Designing a minibinder against a YbgC/FadM family thioesterase

The target is a YbgC/FadM family acyl-CoA thioesterase from Alphaproteobacteria.

Target sequence: MSDDLKVGAGADAAGALGHFEGKTFVLHNRVYFHDTDAAGIVYHGTYFNFAERARTEMLRHLGVDPDWLWQEYRLRFVIVGAELDFRRPAVHDDVIEIRTDYRATTAARMILHQTMLVDGEVCTALRITVSQIKENGRPVRLPQPALEAMAPYLQPLKPSE

Starting binder: NTYTIIIRAERLPDGVRIRMRVTSDDGEEKVYEVDFPRPFDSTAFERAMSYALDRFVQSDFGTVRIWNESHDDPLVVLFRR

The two are predicted to dock like this:
């Protein structure tokens, strides 16, 4: 049996953080003073940064992190759009549970849903649409090894009318 | 409150300018520009979005919708070294 046929290091990567609970990726993130304004409340943009961290760690766990995609395929992600719903603030020293769900993949796009909870209550929810682009800037499909690594974790959007 | 943020990238001689138009549902509009020197990577859009959220979204509660108008207009420089 050959263990040399990995996409990337996966969960064995140095500094890999978070874990899967079923198909949902979970990362815990403590709020530090640098994350907050003078009132001790997390800046709105900081939630967006936390979300990006969680997406990166999810991809790292699957062996298809952004550095691997760039090195192997000259492929990077670019945000197409986002919808953020700020429901209540997080404050200094809160531990935010960031839940990331891989909801859709199409020709050159992925959709992820991310929910941030403090003490079991949602503080921020996000829907993120990203495109995969090649070195020349053109949108492309994810490479087959990445599609195969991610497929077990796809939780398709329900048809809704 | 509901905010809409429209983002465009413009090539500069030595970098990229990201222009962000922030519109609130009460009709207020603000425009902000951030310049990134050297070849920038695709994470520059996320950094610009984060900055716009910090500076122009004032409510503790609400919805923000962000659209990147340059998502399919590739900046070749993004990936050259």
């Amino acid at each position: 049996m050959s263990d040399d046929l990995k996409v990337g290091a996966g969960a064995d990567a140095a500094g890999a953080l978070g874990h899967f609970e079923g198909k949902t990726f979970v990362l815990h993130n403590r709020v530090y003073f640098h994350d907050t304004d003078a009132a001790g409340i997390v800046y709105h943009g900081t939630y967006f940064n936390f979300a990006e961290r969680a997406r990166t760690e999810m991809l790292r766990h699957l062996g298809v992190d952004p550095d691997w995609l760039w090195q192997e395929y000259r492929l990077r992600f670019v945000i197409v759009g986002a919808e953020l719903d700020f429901r209540r603030p997080a404050v200094h020293d809160d531990v935010i549970e960031i839940r990331t769900d891989y909801r859709a993949t199409t020709a050159a796009r992925m959709i992820l849903h991310q929910t941030m909870l403090v003490d079991g209550e949602v503080c921020t929810a996000l829907r993120i649409t990203v495109s995969q682009i090649k070195e020349n800037g053109r949108p492309v499909r994810l490479p087959q090894p990445a599609l195969e690594a991610m497929a077990p974790y796809l939780q398709p959007l329900k048809p809704s009318e | 409150n509901t905010y809409t943020i429209i983002i465009r990238a413009e090539r500069l001689p030595d970098g990229v300018r990201i222009r962000m138009r922030v519109t609130s549902d009460d009709g207020e509009e603000k425009v902000y520009e951030v310049d990134f020197p050297r070849p920038f990577d695709s994470t520059a859009f996320e950094r610009a979005m984060s900055y716009a959220l910090d500076r122009f979204v004032q409510s503790d509660f609400g919805t923000v919708r962000i659209w990147n108008e340059s998502h399919d207009d590739p900046l070749v420089v993004l990936f050259r070294r």

All structures and binding outcomes here are computed predictions, with no measured affinities behind them.

1. What happens when the starting binder, our first reference, takes F45R and H71V together? Its helix residue Phe45 rests on target Val78, and its loop residue His71 on target Val80. Predicted affinity is far lower. Arg45 only grazes Val78 and Val71 has no stable contact, so lost packing is a likely cause, though the edits cannot be judged separately.

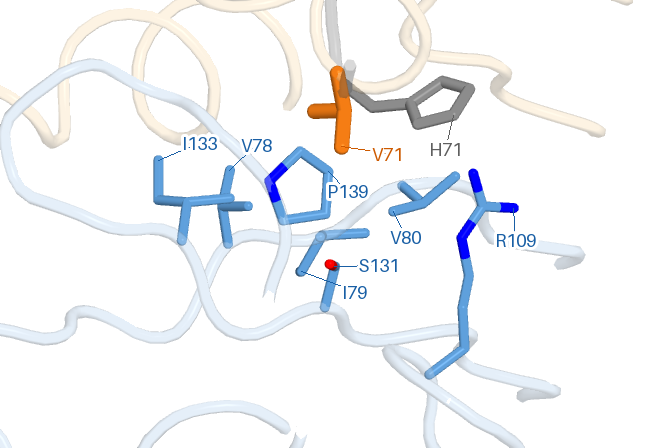
H71V near target Val78, Val80 and Arg109, with the old side chain gray, the new one orange and target residues blue. Throughout, dashed lines are the polar contacts of just the one model drawn; a bond that most other predictions lack is treated as absent in the text.

2. How does the pair E46H and P74A fare? Binder Glu46 lies against target Phe48 and Ile79 and forms a salt bridge with Arg55, but sits near the like-charged Glu52; binder Pro74 skims target Asn136 and Gly137. Predicted affinity hardly moves. His46 hydrogen-bonds to target Asn49 but leaves Ile79 and Arg55, while Ala74 holds no contact. Gains and losses may cancel.

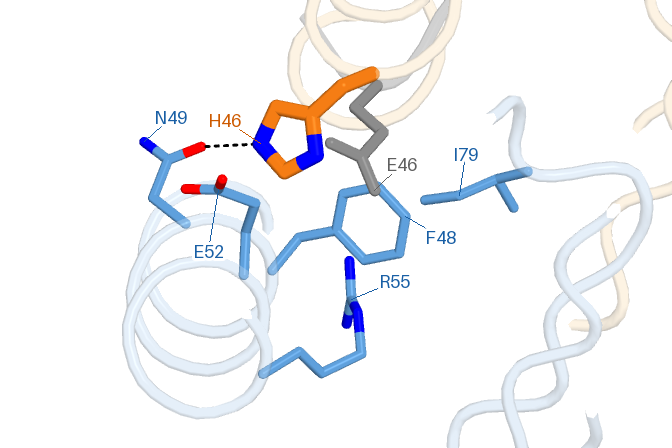
E46H beside target Phe48, Asn49, Glu52 and Arg55.

3. What does reversing a charge with D54R do? Asp54, in the binder's helix, touches target Tyr43 and hydrogen-bonds to the backbone of Gly45. The edit is predicted to destabilize the complex. Arg54 bonds to Tyr43 instead, suggesting that the short acid's hold on the backbone at the start of a target helix is worth more.

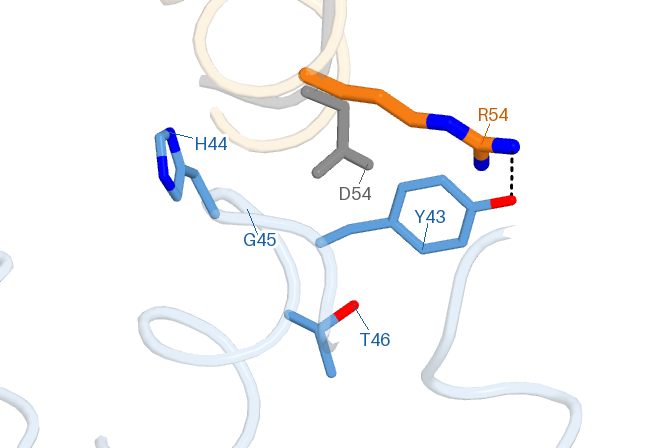
D54R near target Tyr43, His44 and Gly45.

4. How does the binder's tail respond to F79W? Phe79 nestles among target Trp70, Arg76, Ile133, Lys134 and Glu135. Predicted affinity stays about level. Trp79 keeps these neighbors and adds a hydrogen bond to the Glu135 backbone, so the larger ring seems to fit without offering an advantage.

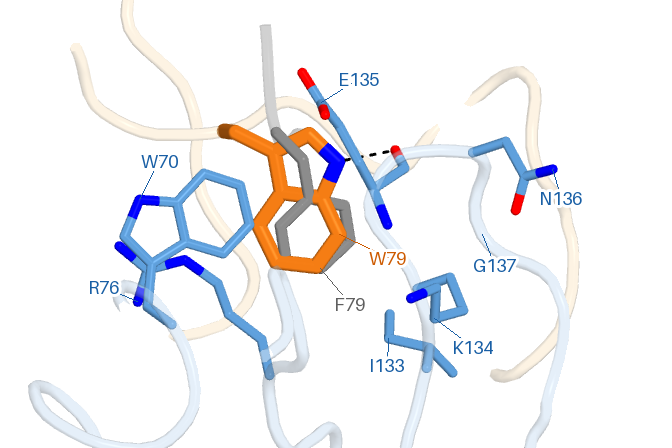
F79W among target Trp70, Arg76, Ile133 and Glu135.

5. What about E46Y, replacing the binder glutamate that touches target Phe48, Ile79, Glu52 and Arg55? This edit is predicted to stabilize the complex, and the mutant becomes the reference. Tyr46 gives up the salt bridge but packs against target Phe48, Asn49, Glu52 and Ile79 and hydrogen-bonds to the Phe48 backbone. Binder Gln58 also gains bonds to target Asp37 and Val42. Histidine removed the acid too, without benefit in its mutant, so tyrosine's fuller packing and backbone bond probably matter.

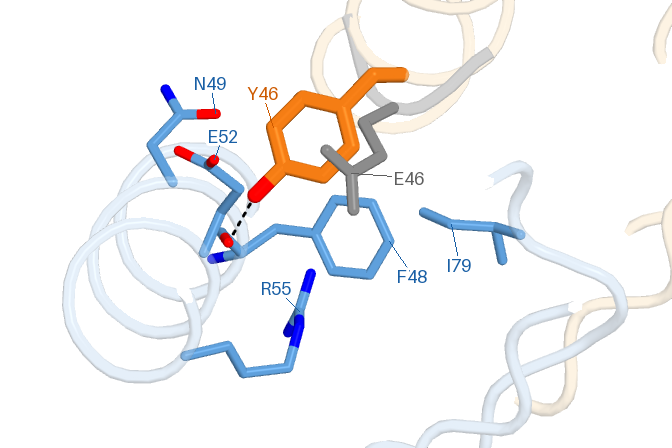
E46Y beside target Phe48, Asn49, Glu52 and Ile79.

6. What comes of R81N, at the binder's last residue, where arginine has no lasting contact with the target? Predicted affinity is lower. Asn81 makes no contact either, while binder Phe45, Met49 and Leu53 each lose some packing. The local contacts do not explain the result.

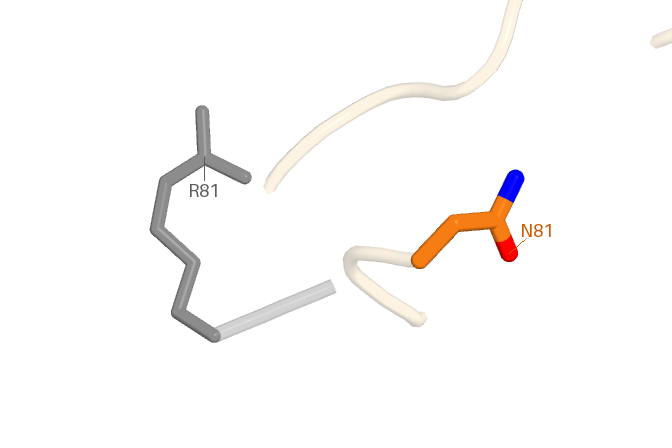
R81N, with the old binder laid onto the new pose and no target residue near enough to draw.

7. How does the binder's fourth strand take I66F? Ile66 pairs its backbone with target Ala82 and leans on Leu84. The mutant is predicted to destabilize the complex severely. Phe66 keeps the backbone bond and touches both residues, but binder Phe45 loses target Val78 and binder Leu53 loses Phe48. The ring may be too bulky, disturbing how the helix sits.

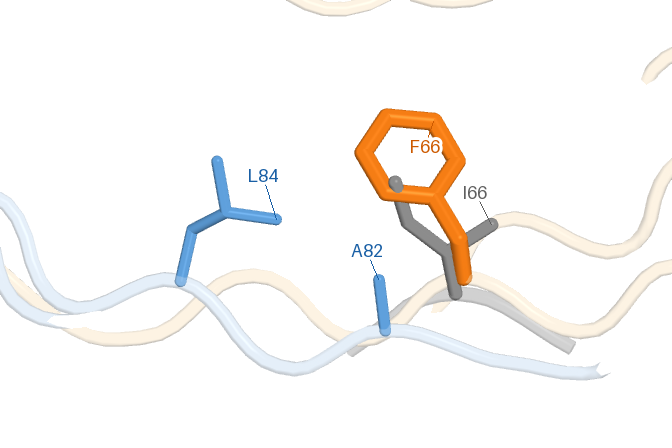
I66F against target Ala82 and Leu84.

8. What follows from H71P, in the binder loop where histidine meets target Val80? Predicted affinity falls steeply. Pro71 still touches Val80, yet the binder's helix loses packing on target Val78, Ile79 and Phe86. Proline restricts the backbone and cannot donate a hydrogen bond, and either property could unsettle this loop.

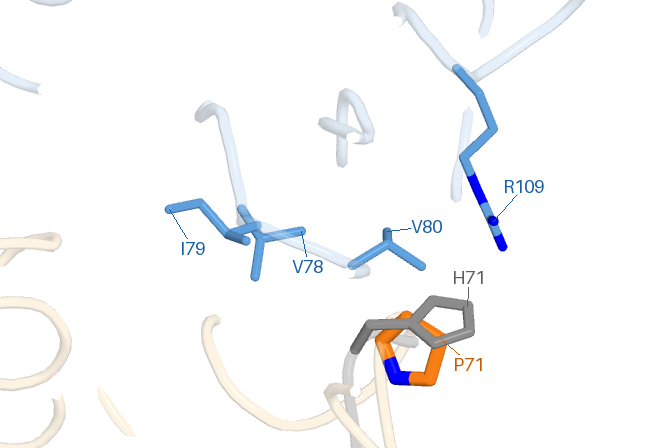
H71P near target Val78, Val80 and Arg109.

9. What if F45G removes the binder side chain that covers target Val78? A large destabilization of the complex is predicted. Gly45 makes no sustained contact, and binder Ser50 loses its bond to the target backbone. Glycine sheds hydrophobic surface and tends to weaken helices, so Phe45 may support both the interface and the fold.

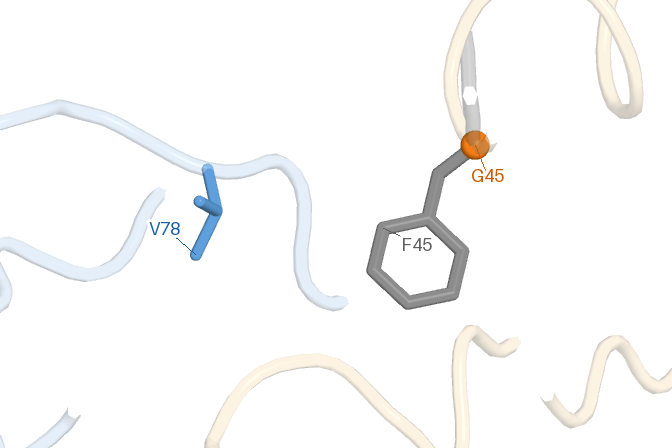
F45G opposite target Val78.

10. Where do F61P and F79W together leave us? In the reference, binder loop residue Phe61 lies along target Phe86 through Pro89, and binder Phe79 touches target Trp70 and Arg76. Predicted affinity is essentially unchanged. Pro61 retains only Arg87 and Trp79 has no steady partner, but binder Thr63, Val64 and Ile66 gain packing along the target's strand, which may compensate.

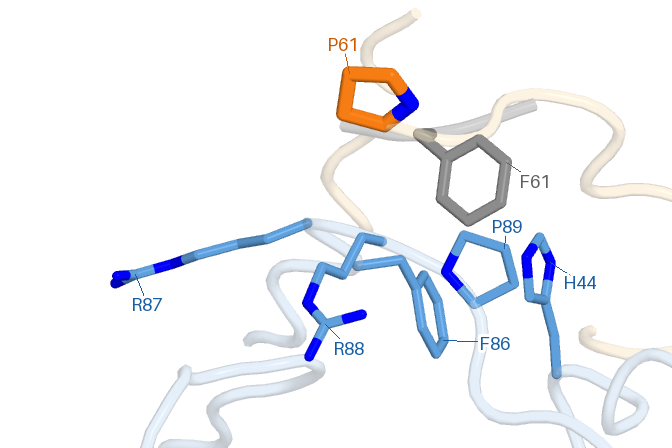
F61P near target Phe86, Arg87, Arg88 and Pro89.

11. How does H71F compare, swapping the binder histidine on target Val80 for a nonpolar ring? Predicted affinity is much lower. Phe71 reaches target Val78, Ser131 and Ile133 as well as Val80, while binder Phe45 loses Val78. Crowding is possible, but smaller residues also fared badly here, valine with a second edit. Histidine's particular shape and polarity may be what suits the site.

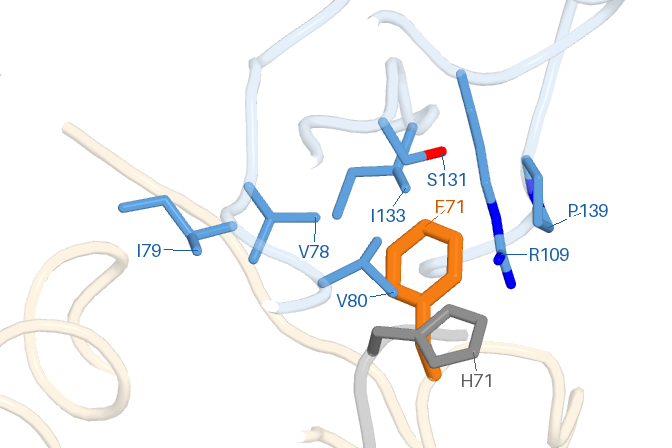
H71F among target Val78, Val80, Ser131 and Ile133.

12. What is the effect of S50V with R65T? Ser50, in the binder's helix, touches target Gly45 and bonds to its backbone; Arg65, in the binder's strand, forms a salt bridge with target Glu83. Predicted affinity is higher, and this mutant is the new reference. Val50 packs on target Gly45 and Phe48, while Thr65 only brushes Ala82 and Glu83. Valine adds hydrophobic contact and threonine generally favors strands, so either or both could be responsible.

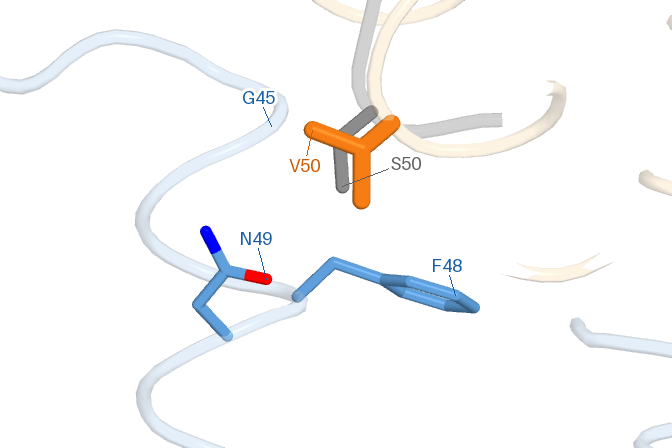
S50V beside target Gly45, Phe48 and Asn49.

13. What does T63K bring, given that binder Thr63 rests against target Asp85? The complex is predicted to be about as stable as before. Lys63 touches Asp85 without forming a salt bridge, so placing opposite charges side by side apparently adds little here.

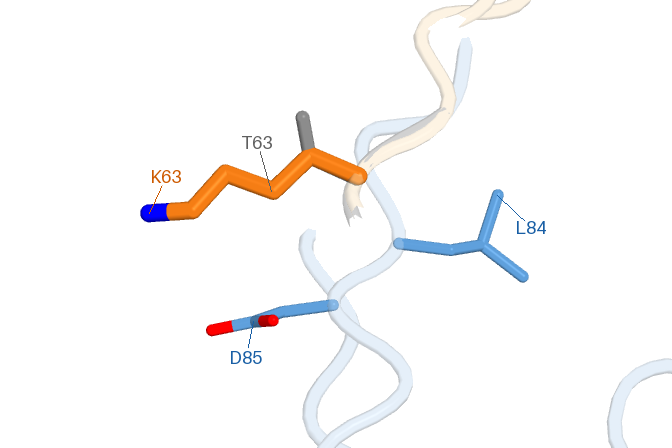
T63K near target Leu84 and Asp85.

14. What happens with W67I, where the binder's strand lays tryptophan on target Val80? There is little change in predicted affinity. Ile67 scarcely reaches Val80, while binder Phe45 and His71 pick up contact with target Val78. The large ring seems dispensable, perhaps because these neighbors make up for it.

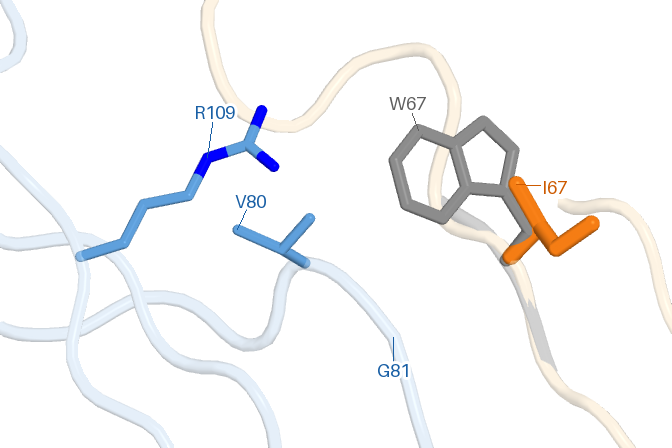
W67I near target Val80, Gly81 and Arg109.

15. How does F61Y play out, adding a hydroxyl to the binder ring that lies on target Arg87, Arg88 and Pro89? Predicted affinity holds steady. Tyr61 keeps the same contacts and its hydroxyl finds no bonding partner on the target, which probably makes the two rings equivalent.

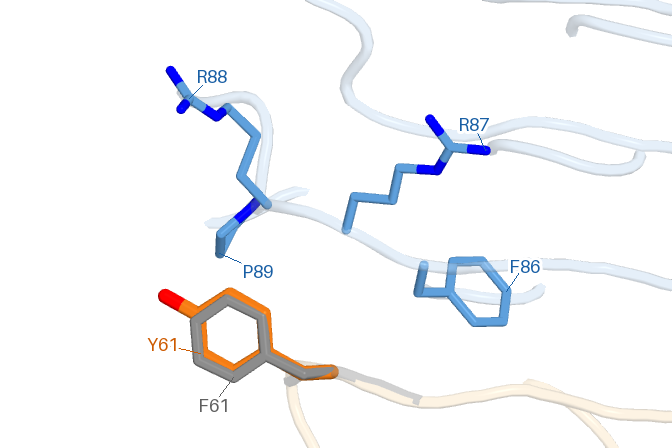
F61Y along target Arg87, Arg88 and Pro89.

16. What do R11A and F79W do together? Arg11, in the binder's first strand, has no persistent target contact, while Phe79 sits among target Trp70, Arg76 and Ile133 through Glu135. The mutant is predicted to bind about as well as the reference. Ala11 likewise stays clear, and Trp79 keeps Trp70, Arg76 and Glu135 but loses Ile133 and Lys134. Again, the larger ring shows no evident benefit.

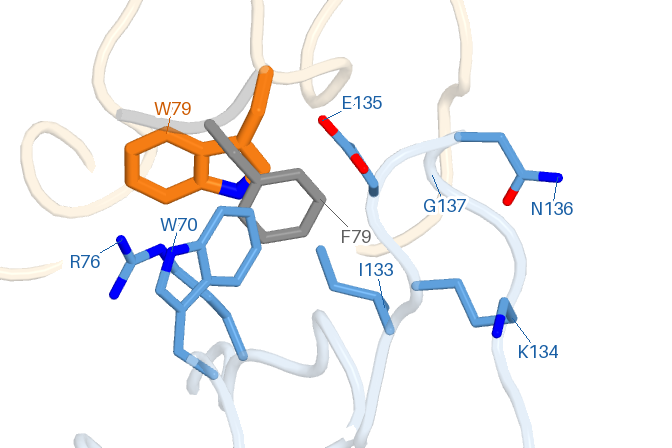
F79W near target Trp70, Arg76, Ile133 and Glu135.

The best design overall is mutant 12, which carries E46Y, S50V and R65T and has higher predicted affinity than the starting binder.

Final binder: NTYTIIIRAERLPDGVRIRMRVTSDDGEEKVYEVDFPRPFDSTAFYRAMVYALDRFVQSDFGTVTIWNESHDDPLVVLFRR

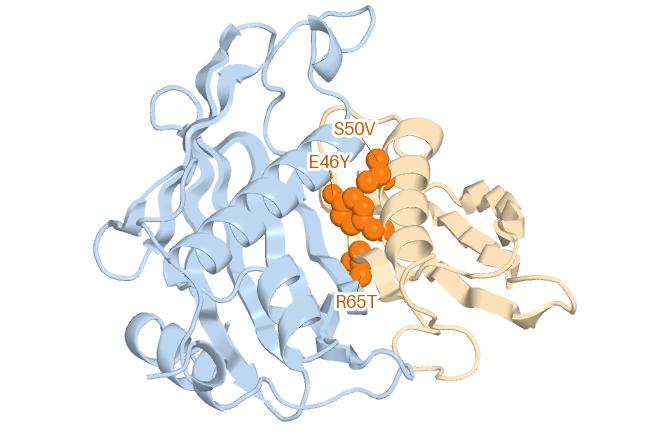
The final complex, with the target pale blue, the binder pale orange and side chains that differ from the start as orange spheres.

What, then, does this target want? The predictions favor a binder helix that covers target Gly45, Phe48 and Ile79 with Tyr46, Met49 and Leu53, plus Val50, which was tested only alongside Thr65. They favor keeping Phe45 near target Val78 and the short acid Asp54 on the target's Gly45 backbone. Beside the helix, binder Gly62, Val64, Ile66 and Asn68 pair backbone to backbone with target Phe86, Leu84, Ala82 and Val80. Position 66 prefers its branched aliphatic side chain to phenylalanine, and position 71 prefers histidine, which touches target Val80 and bonds to Arg109 in the final model.

Binder positions 61, 63, 67 and 79 tolerate the replacements tried, and the original salt bridges at 46 and 65 appear expendable. The predictions argue against glycine at 45, arginine at 54, phenylalanine at 66, proline or phenylalanine at 71, the F45R and H71V pair and, for unclear reasons, asparagine at 81.